Client: The target is large ribosomal subunit protein bL25 from Aeromonadales: MAITLDAVVRTDLGRGASRRLRREARIPAIIVAPGQETVSITLDEKKLIVAALKDEFYSETVTINLDGSAIAVKPVAMQRHPVTSRIIHVDFMRV

The starting antibody Fv, numbered sequentially along each chain, is: VH: QVQLVESGGGVVRPGRSLRLSCAASGFTLEDSSMNWVRQAPGKGLEWVAYIFSEDDFVYYRDSVKGRFTISRDDSKNTLYLQMNSLRTEDTAVYYCARQRDYGGSSPSADEAYMVWGLGTTVTVSS VL: DIVMTQSPLSLSVTPGEPASISCRSSQSEGGNRLYNRLDWYLQKPGHSPQLLIYLAVIPASGVPDRFSGSGSGTEYTLKISRVEAEDVGVYYCMQKDDVTLTFGQGTKLEIK

A model of the two together, with the target as the first chain:
């Protein structure tokens, strides 16, 4: 069962913007690959939480829908708040 | 340009206190997760303390809990390490370090994901 | 707690020859499912550590292309395709869980 997450390109960058995004139940994330520029995106927090509960999120390719394009990725790092476990940030790598 | 400069090191006897400062420039400290990392003479790198960017959550390696306190003053853009009840095994060069910017880097910046200060030397000897 | 084990702890390399450094991560209790933020640092004599590779495989800005990283899970490798005199120093792998940084013991690279 493939996991698909809808993303929006992030245009409001910086640390203060990240706090505002999380207050709006949106999670900042990046897509990286060797030799390619980093793409900054946002994800819906609730949909990300549901996806991250599934084993497939960690073991299989995830699809990011961004601006009508599908990007195949794997999560490679996730930052969580050390007490509340709320997702703070996710790093994805292109596959 | 991002820069971290530590100060406050020195030579002290066991049981005394020192306060290390880490002055940050080129970024706003208040939104960055910060660490103190130390290196004893001739030894490897050892993490000491952490302060989270989103609130004032702090965490310490076990050997310094109750003796060291990490803090920051956002009005001075400065990170601190208060070191009480110093022991000879605390002798080291102390680095402050900024963790990778989790708010997304500027699209034009190819920033290092961990930025290190220059270090300040603490010597605890009788 | 994560324990990072580097191998070898010391390397003596003829200039122009390759070098390979490995790093093994233990799975200690309390870890996050995605704590594979594996970085490689070089500490040149008399200097603070400098980032070489992050997320196991991505070279930092300005790092020569002779440096490459690979691996996932619990095993990671840093390779230098042709060692140069400027590459001397101590190499550290580092992995982050939610709150702590864990460094390997370091690998000292010297020129023969």
């Amino acid at each position: 069962m493939a996991i698909t997450l809808d993303a929006v390109v992030r245009t409001d960058l910086g640390r203060g913007a990240s706090r505002r995004l999380r207050r709006e139940a949106r999670i900042p994330a990046i897509i990286v690959a060797p030799g390619q520029e980093t793409v900054s995106i946002t994800l819906d927090e609730k949909k990300l939480i549901v996806a991250a509960l599934k084993d497939e999120f960690y073991s299989e390719t995830v699809t990011i829908n961004l601006d009508g394009s599908a990007i195949a990725v794997k999560p490679v790092a996730m930052q969580r708040h050390p007490v509340t476990s709320r997702i703070i940030h996710v790093d994805f790598m292109r596959v | 340009q991002v820069q971290l400069v530590e100060s406050g090191g020195g030579v002290v006897r066991p049981g005394r206190s020192l306060r290390l400062s880490c002055a940050a420039s080129g970024f706003t400290l208040e939104d960055s997760s910060m660490n103190w990392v130390r290196q004893a003479p001739g030894k490897g790198l050892e993490w000491v303390a952490y302060i989270f960017s989103e609130d004032d959550f702090v965490y310490y390696r076990d050997s310094v809990k109750g003796r060291f306190t990490i803090s920051r003053d956002d009005s001075k853009n400065t990170l601190y390490l208060q070191m009480n009840s110093l022991r000879t095994e605390d002798t080291a060069v102390y680095y402050c370090a900024r963790q990778r910017d989790y708010g997304g880097s500027s699209p034009s910046a190819d920033e290092a994901y961990m930025v290190w200060g220059l270090g300040t030397t603490v010597t605890v000897s009788s | 707690d994560i324990v990072m084990t580097q191998s070898p702890l010391s390397l003596s390399v003829t200039p122009g020859e390759p070098a390979s450094i490995s790093c093994r991560s233990s799975q200690s209790e309390g870890g996050n499912r995605l704590y594979n933020r594996l970085d490689w640092y070089l500490q040149k004599p008399g200097h603070s550590p400098q980032l070489l590779i992050y997320l196991a495989v991505i070279p930092a800005s300005g790092v020569p292309d002779r440096f490459s990283g690979s691996g996932s899970g619990t095993e990671y490798t840093l390779k230098i395709s042709r060692v140069e005199a400027e590459d001397v120093g101590v190499y550290y792998c580092m992995q982050k869980d939610d709150v702590t940084l864990t460094f390997g013991q370091g690998t000292k690279l010297e020129i023969k």

Consultant: All structures and effects here come from computation, not from experiment.

Client: What happens with heavy p.Ser32Met, heavy p.Ser106Thr and light p.Leu34Gly?

Consultant: Predicted affinity is about the same as at the start. Light Gly34 gives up leucine's packing against target Tyr58, Ala77 and Met78, while the heavy swaps make little contact. A new salt bridge from heavy Glu30 to target Arg19 may compensate. The starting design stays.

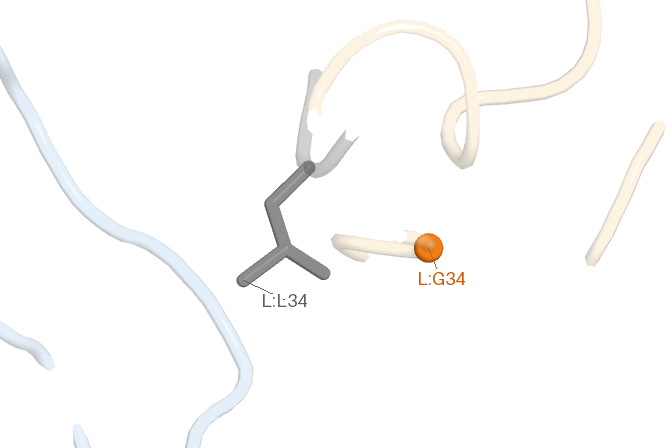
Light p.Leu34Gly, old binder overlaid on the new pose, with the old side chain gray, the new orange, and no target residue (otherwise blue) near enough to draw. In every panel, a dashed line is a polar contact in that particular model; the text goes by what most predictions agree on, which may be fewer bonds.

Client: And heavy p.Ser32Arg, heavy p.Gly103Pro and light p.Asp98Tyr?

Consultant: This variant is expected to reduce affinity. Heavy Gly103 had a backbone hydrogen bond to target Ser18. Proline restricts the backbone and lacks an amide hydrogen, but with no reliable pose, the cause is uncertain.

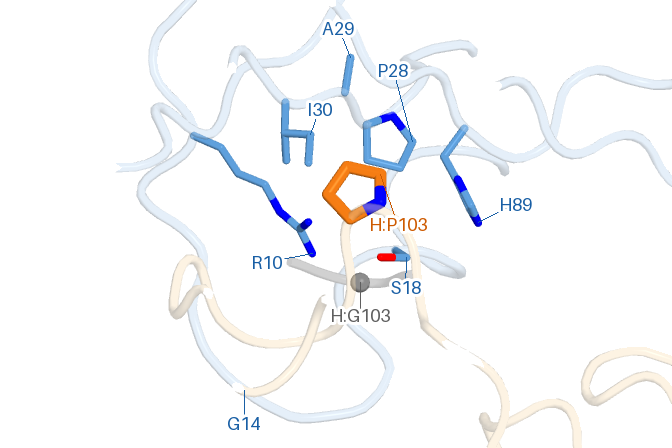
Heavy p.Gly103Pro near target Arg10, Gly14, Ser18 and His89.

Client: What about heavy p.Tyr50Leu, heavy p.Asp101Gln and light p.Val99Tyr?

Consultant: The modelled interface deteriorates. Light Tyr99 keeps valine's contact with target Pro82 and adds a hydrogen bond to its backbone. However, heavy position 50 no longer grazes target Gln79, and heavy Pro107 leaves target Leu13. These mixed changes offer no clear explanation.

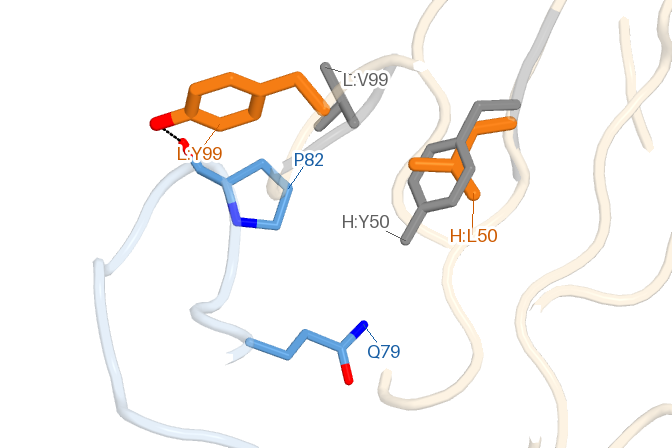
Light p.Val99Tyr and heavy p.Tyr50Leu with target Gln79 and Pro82.

Client: Suppose heavy p.Tyr50Leu comes with heavy p.Ser53Asp and light p.Val99Met?

Consultant: Expected affinity holds roughly level, so nothing is carried forward. Heavy Asp53 retains the backbone bond to target Arg19 and adds a salt bridge to target Arg22, while light Met99 still rests on target Pro82. The bridge may only repay the cost of shedding water.

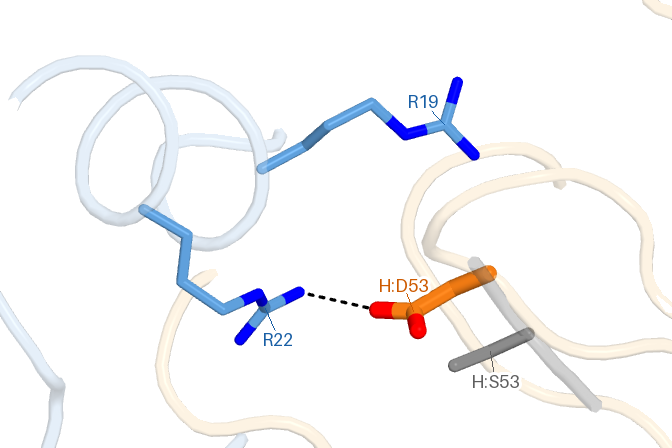
Heavy p.Ser53Asp with target Arg19 and Arg22.

Client: How do heavy p.Arg98Met, heavy p.Gly103Val and light p.Asn32Asp fare?

Consultant: The modelled interface neither improves nor deteriorates appreciably. Heavy Val103 loses glycine's bond to target Ser18, and heavy Arg100 loses its salt bridge to target Asp91. The contacts don't explain why this is tolerated.

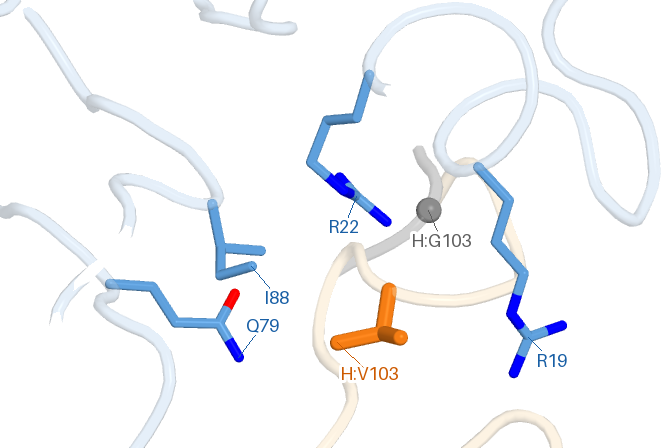
Heavy p.Gly103Val, old binder overlaid on the new pose, with target Arg19, Arg22, Gln79 and Ile88.

Client: What of heavy p.Thr28Asp, light p.Val57Leu and light p.Ile58Met?

Consultant: Together they are expected to enhance affinity, and all three enter the best design so far. Heavy Asp28 settles against target Arg15, which threonine only brushed. Light Leu57 keeps contact with target Met93, and light Met58 adds target Ala33 to isoleucine's partners, Val32, Pro34 and Met93. An acid beside arginine and a flexible chain on a hydrophobic patch both plausibly help. Heavy Gly103 also trades target Ser18 for backbone bonds to Arg10 and Gly14.

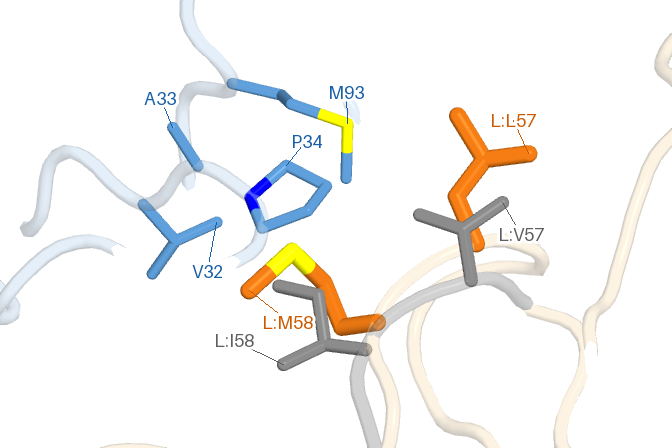
Light p.Ile58Met and p.Val57Leu with target Val32, Ala33, Pro34 and Met93.

Client: From there, what do heavy p.Gln99Glu, p.Gly103Leu and p.Ala112Asp do?

Consultant: They are expected to reduce affinity. Heavy Leu103 reaches target Ser18 and Ile88 but surrenders glycine's bonds to Arg10 and Gly14. Neither new acid finds a steady target partner.

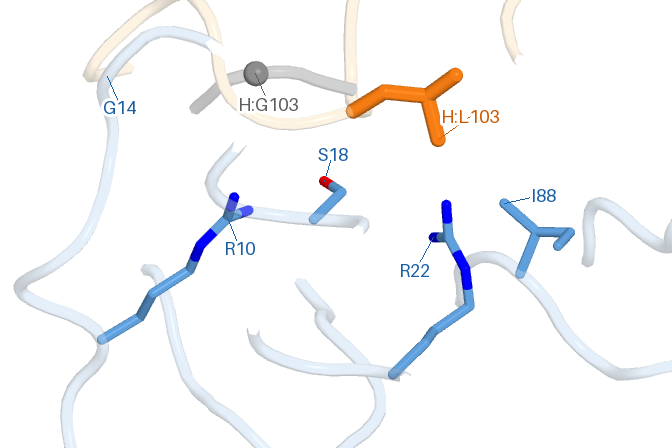
Heavy p.Gly103Leu with target Arg10, Gly14, Ser18 and Ile88.

Client: And heavy p.Phe57Tyr with heavy p.Gly103Leu and p.Ala112Asp?

Consultant: The modelled interface deteriorates sharply. Heavy Tyr57 covers target Pro82 and Val83 as phenylalanine did, but heavy Leu103 again lacks glycine's bonds. The pose shifts, and heavy Asp28 and Asp31 lose contacts with target Arg15 and Gly16, respectively.

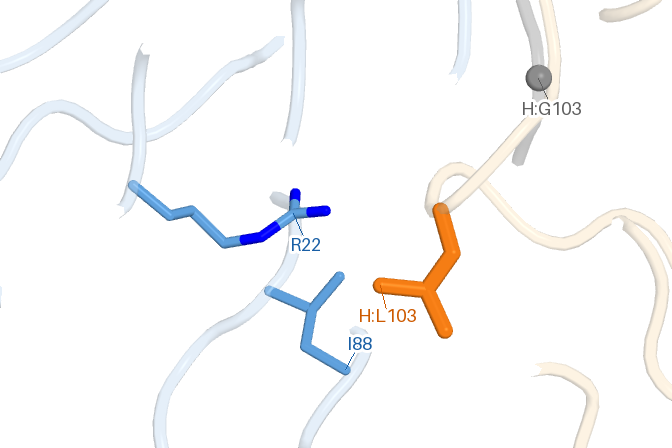
Heavy p.Gly103Leu, old binder overlaid on the new pose, with target Arg22 and Ile88.

Client: What follows from heavy p.Glu54Gln, p.Tyr102Ser and p.Ala109Trp?

Consultant: A large reduction in affinity is expected. Neutral heavy Gln54 hydrogen-bonds to target Arg19 but cannot keep the salt bridge to Arg22. Heavy Ser102 lacks the ring that lay against target Gln79, Ile88 and His89, and heavy Trp109 only skims target Thr38, where alanine packed. Any of these losses could matter.

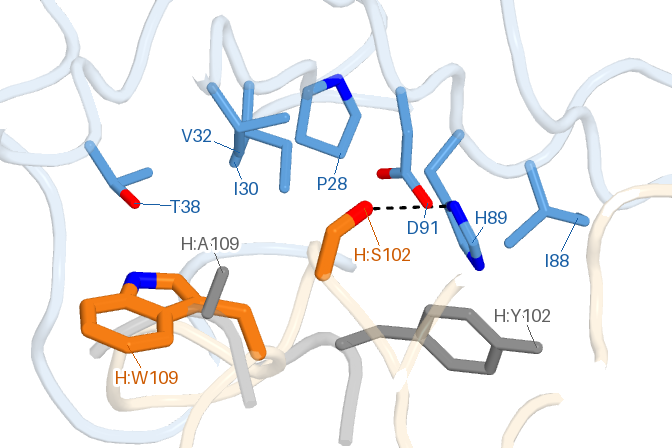
Heavy p.Tyr102Ser and p.Ala109Trp with target Ile30, Thr38, Ile88 and His89.

Client: How about heavy p.Glu30Asp, heavy p.Asp55Met and light p.Asn36Asp?

Consultant: Here the modelled interface deteriorates. Heavy Asp30 preserves the salt bridge to target Arg15, and light Asp36 remains peripheral. Heavy Met55 loses aspartate's hydrogen bond to target His81, and heavy Asp31 loses its bond to target Gly16, suggesting that these polar contacts count.

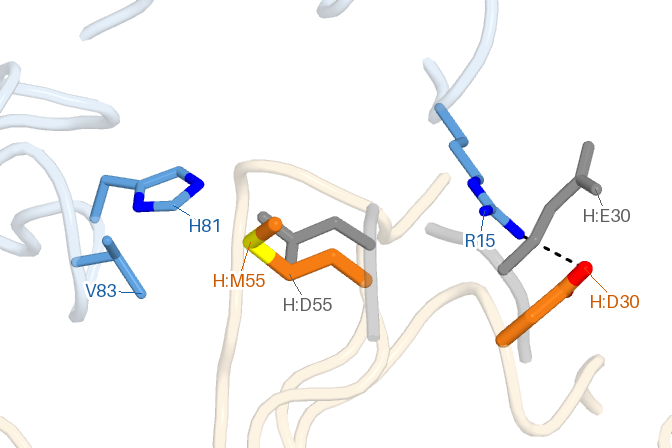
Heavy p.Glu30Asp and p.Asp55Met with target Arg15, His81 and Val83.

Client: And heavy p.Phe52Ser, heavy p.Ser105Gly and light p.Met58Asn?

Consultant: This variant is expected to reduce affinity greatly, though it has no trustworthy pose. Previously, heavy Phe52 covered target His81, Pro82 and Ile88, heavy Ser105 bonded to target Gly14, and light Met58 occupied the hydrophobic patch. Smaller replacements probably cannot do those jobs.

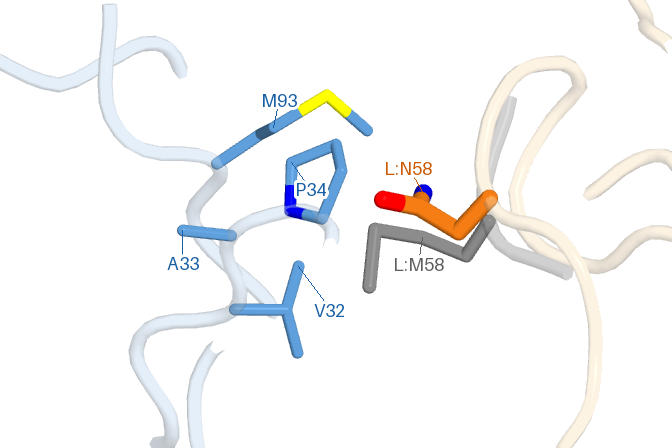
Light p.Met58Asn with target Val32, Ala33, Pro34 and Met93.

Client: What about heavy p.Phe57Leu, p.Gly103Leu and p.Tyr113Gln?

Consultant: Against the best design so far, the modelled interface deteriorates. Each swap sheds something: heavy Leu57 keeps target Val83 but loses Pro82, heavy Leu103 exchanges backbone bonds for contact with target Ile88, and heavy Gln113 drops tyrosine's hydrogen bond to target Asp91.

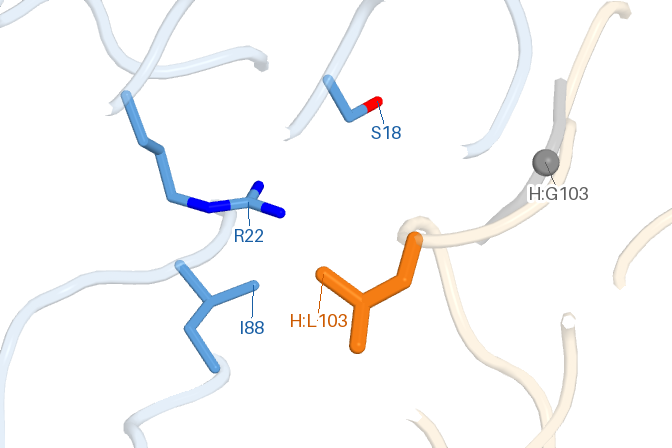
Heavy p.Gly103Leu, old binder overlaid on the new pose, with target Ser18, Arg22 and Ile88.

Client: What happens with light p.Tyr35Gly, p.Arg37Ser and p.Asp98Asn?

Consultant: The modelled interface improves, making this the best design so far. Light Asn98 hydrogen-bonds to the backbone of target Arg80, which aspartate hardly reached, perhaps because an amide can donate a hydrogen. Light Gly35 replaces a ring with no steady contact, light Ser37 gives up packing against target Val76, and heavy Glu30 gains a salt bridge to target Arg19. No swap can be credited alone.

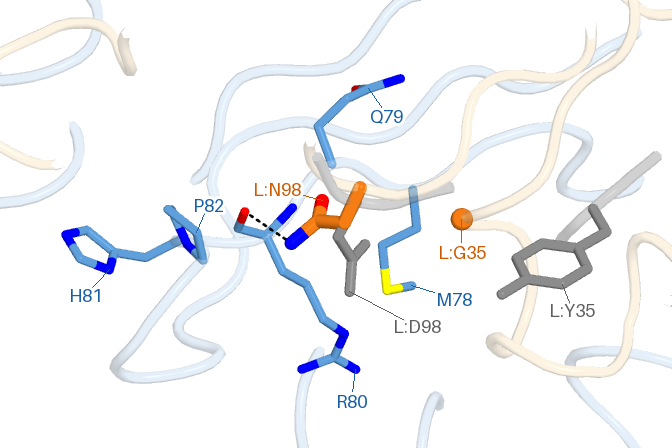
Light p.Asp98Asn and p.Tyr35Gly with target Met78 through Pro82.

Client: On that background, how do heavy p.Glu30Trp, p.Gly103Lys and p.Pro107Asn fare?

Consultant: They are expected to reduce affinity. Heavy Lys103 keeps glycine's backbone bonds, and heavy Asn107 gains a hydrogen bond to target Ser40. But heavy Trp30 forfeits salt bridges to target Arg15 and Arg19, and heavy Arg72 now lies near the latter, so poorer charge matching may be responsible.

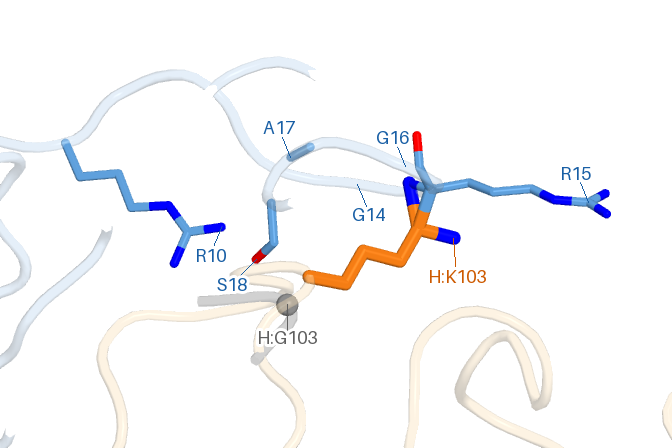
Heavy p.Gly103Lys with target Arg10 and Gly14 through Ser18.

Client: And heavy p.Phe57Ile, heavy p.Gly104Asp and light p.Leu34Ile?

Consultant: The modelled interface deteriorates. Heavy Ile57 keeps phenylalanine's partners. Heavy Asp104 gains a salt bridge to target Arg15, but the pose moves and heavy Asp28 and Glu30 lose that arginine, possibly through competition. Light Ile34 still packs but lacks leucine's backbone bond to target Met78.

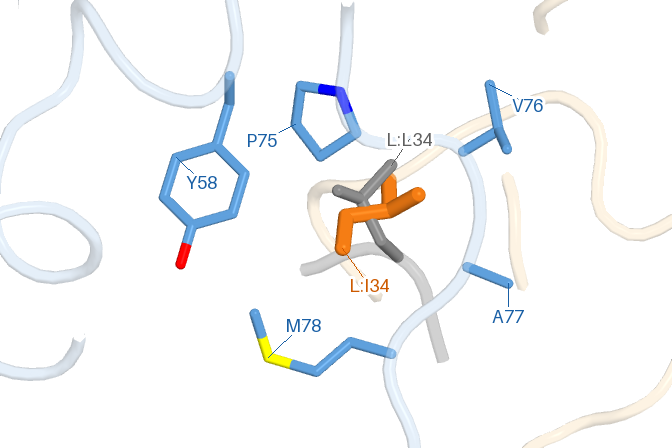
Light p.Leu34Ile with target Tyr58 and Pro75 through Met78.

Client: What of heavy p.Phe52His, heavy p.Pro107Glu and light p.Leu34Phe?

Consultant: Reduced affinity is expected. Heavy His52 holds target His81 but loses Ile88, perhaps being too small or polar, and heavy Glu107 makes little contact. Light Phe34 keeps the packing yet also loses the backbone bond to target Met78.

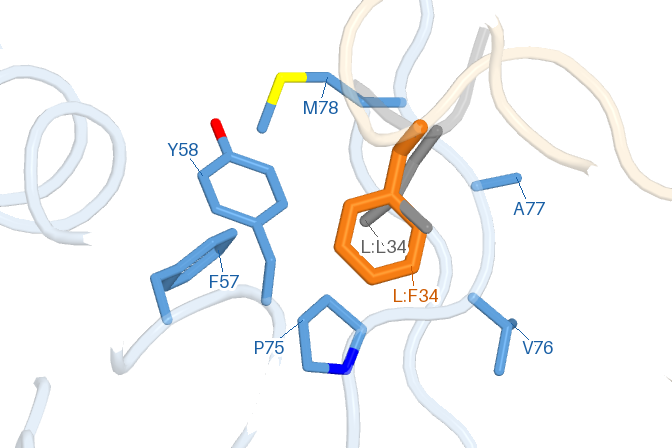
Light p.Leu34Phe with target Phe57, Tyr58 and Pro75 through Met78.

Client: Which design is best overall?

Consultant: The one carrying heavy p.Thr28Asp with light p.Tyr35Gly, p.Arg37Ser, p.Val57Leu, p.Ile58Met and p.Asp98Asn. These swaps are expected to enhance affinity greatly over the start, with moderate confidence in the modelled interface. Its sequence is: VH: QVQLVESGGGVVRPGRSLRLSCAASGFDLEDSSMNWVRQAPGKGLEWVAYIFSEDDFVYYRDSVKGRFTISRDDSKNTLYLQMNSLRTEDTAVYYCARQRDYGGSSPSADEAYMVWGLGTTVTVSS VL: DIVMTQSPLSLSVTPGEPASISCRSSQSEGGNRLGNSLDWYLQKPGHSPQLLIYLALMPASGVPDRFSGSGSGTEYTLKISRVEAEDVGVYYCMQKDNVTLTFGQGTKLEIK

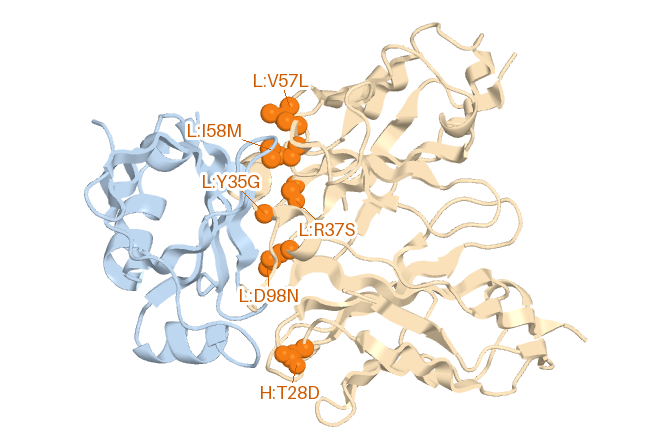
The whole final complex, target pale blue and binder pale orange, with side chains that differ from the start as orange spheres.

Client: So what does this target want from a binder?

Consultant: The predictions favor acids at heavy 28, 30, 31 and 54, facing target Arg15, Arg19 and Arg22, with heavy Arg100 and light Arg33 answering target Asp91 and Asp55. They favor aromatic rings at heavy 52, 57 and 102 over the target surface around Pro82 and Ile88, and flexible, hydrophobic light Met58 near target Val32 and Met93. Heavy Asp55, light Asn98 and the backbone of light Leu34 supply hydrogen bonds to target His81, Arg80 and Met78, respectively.

They disfavor removing those acids or putting small polar residues at the packing sites. Glycine looks safest at heavy 103 and leucine at light 34, although valine and glycine, respectively, are tolerated in variants of the starting design. Because the swaps come in groups, each preference remains an inference.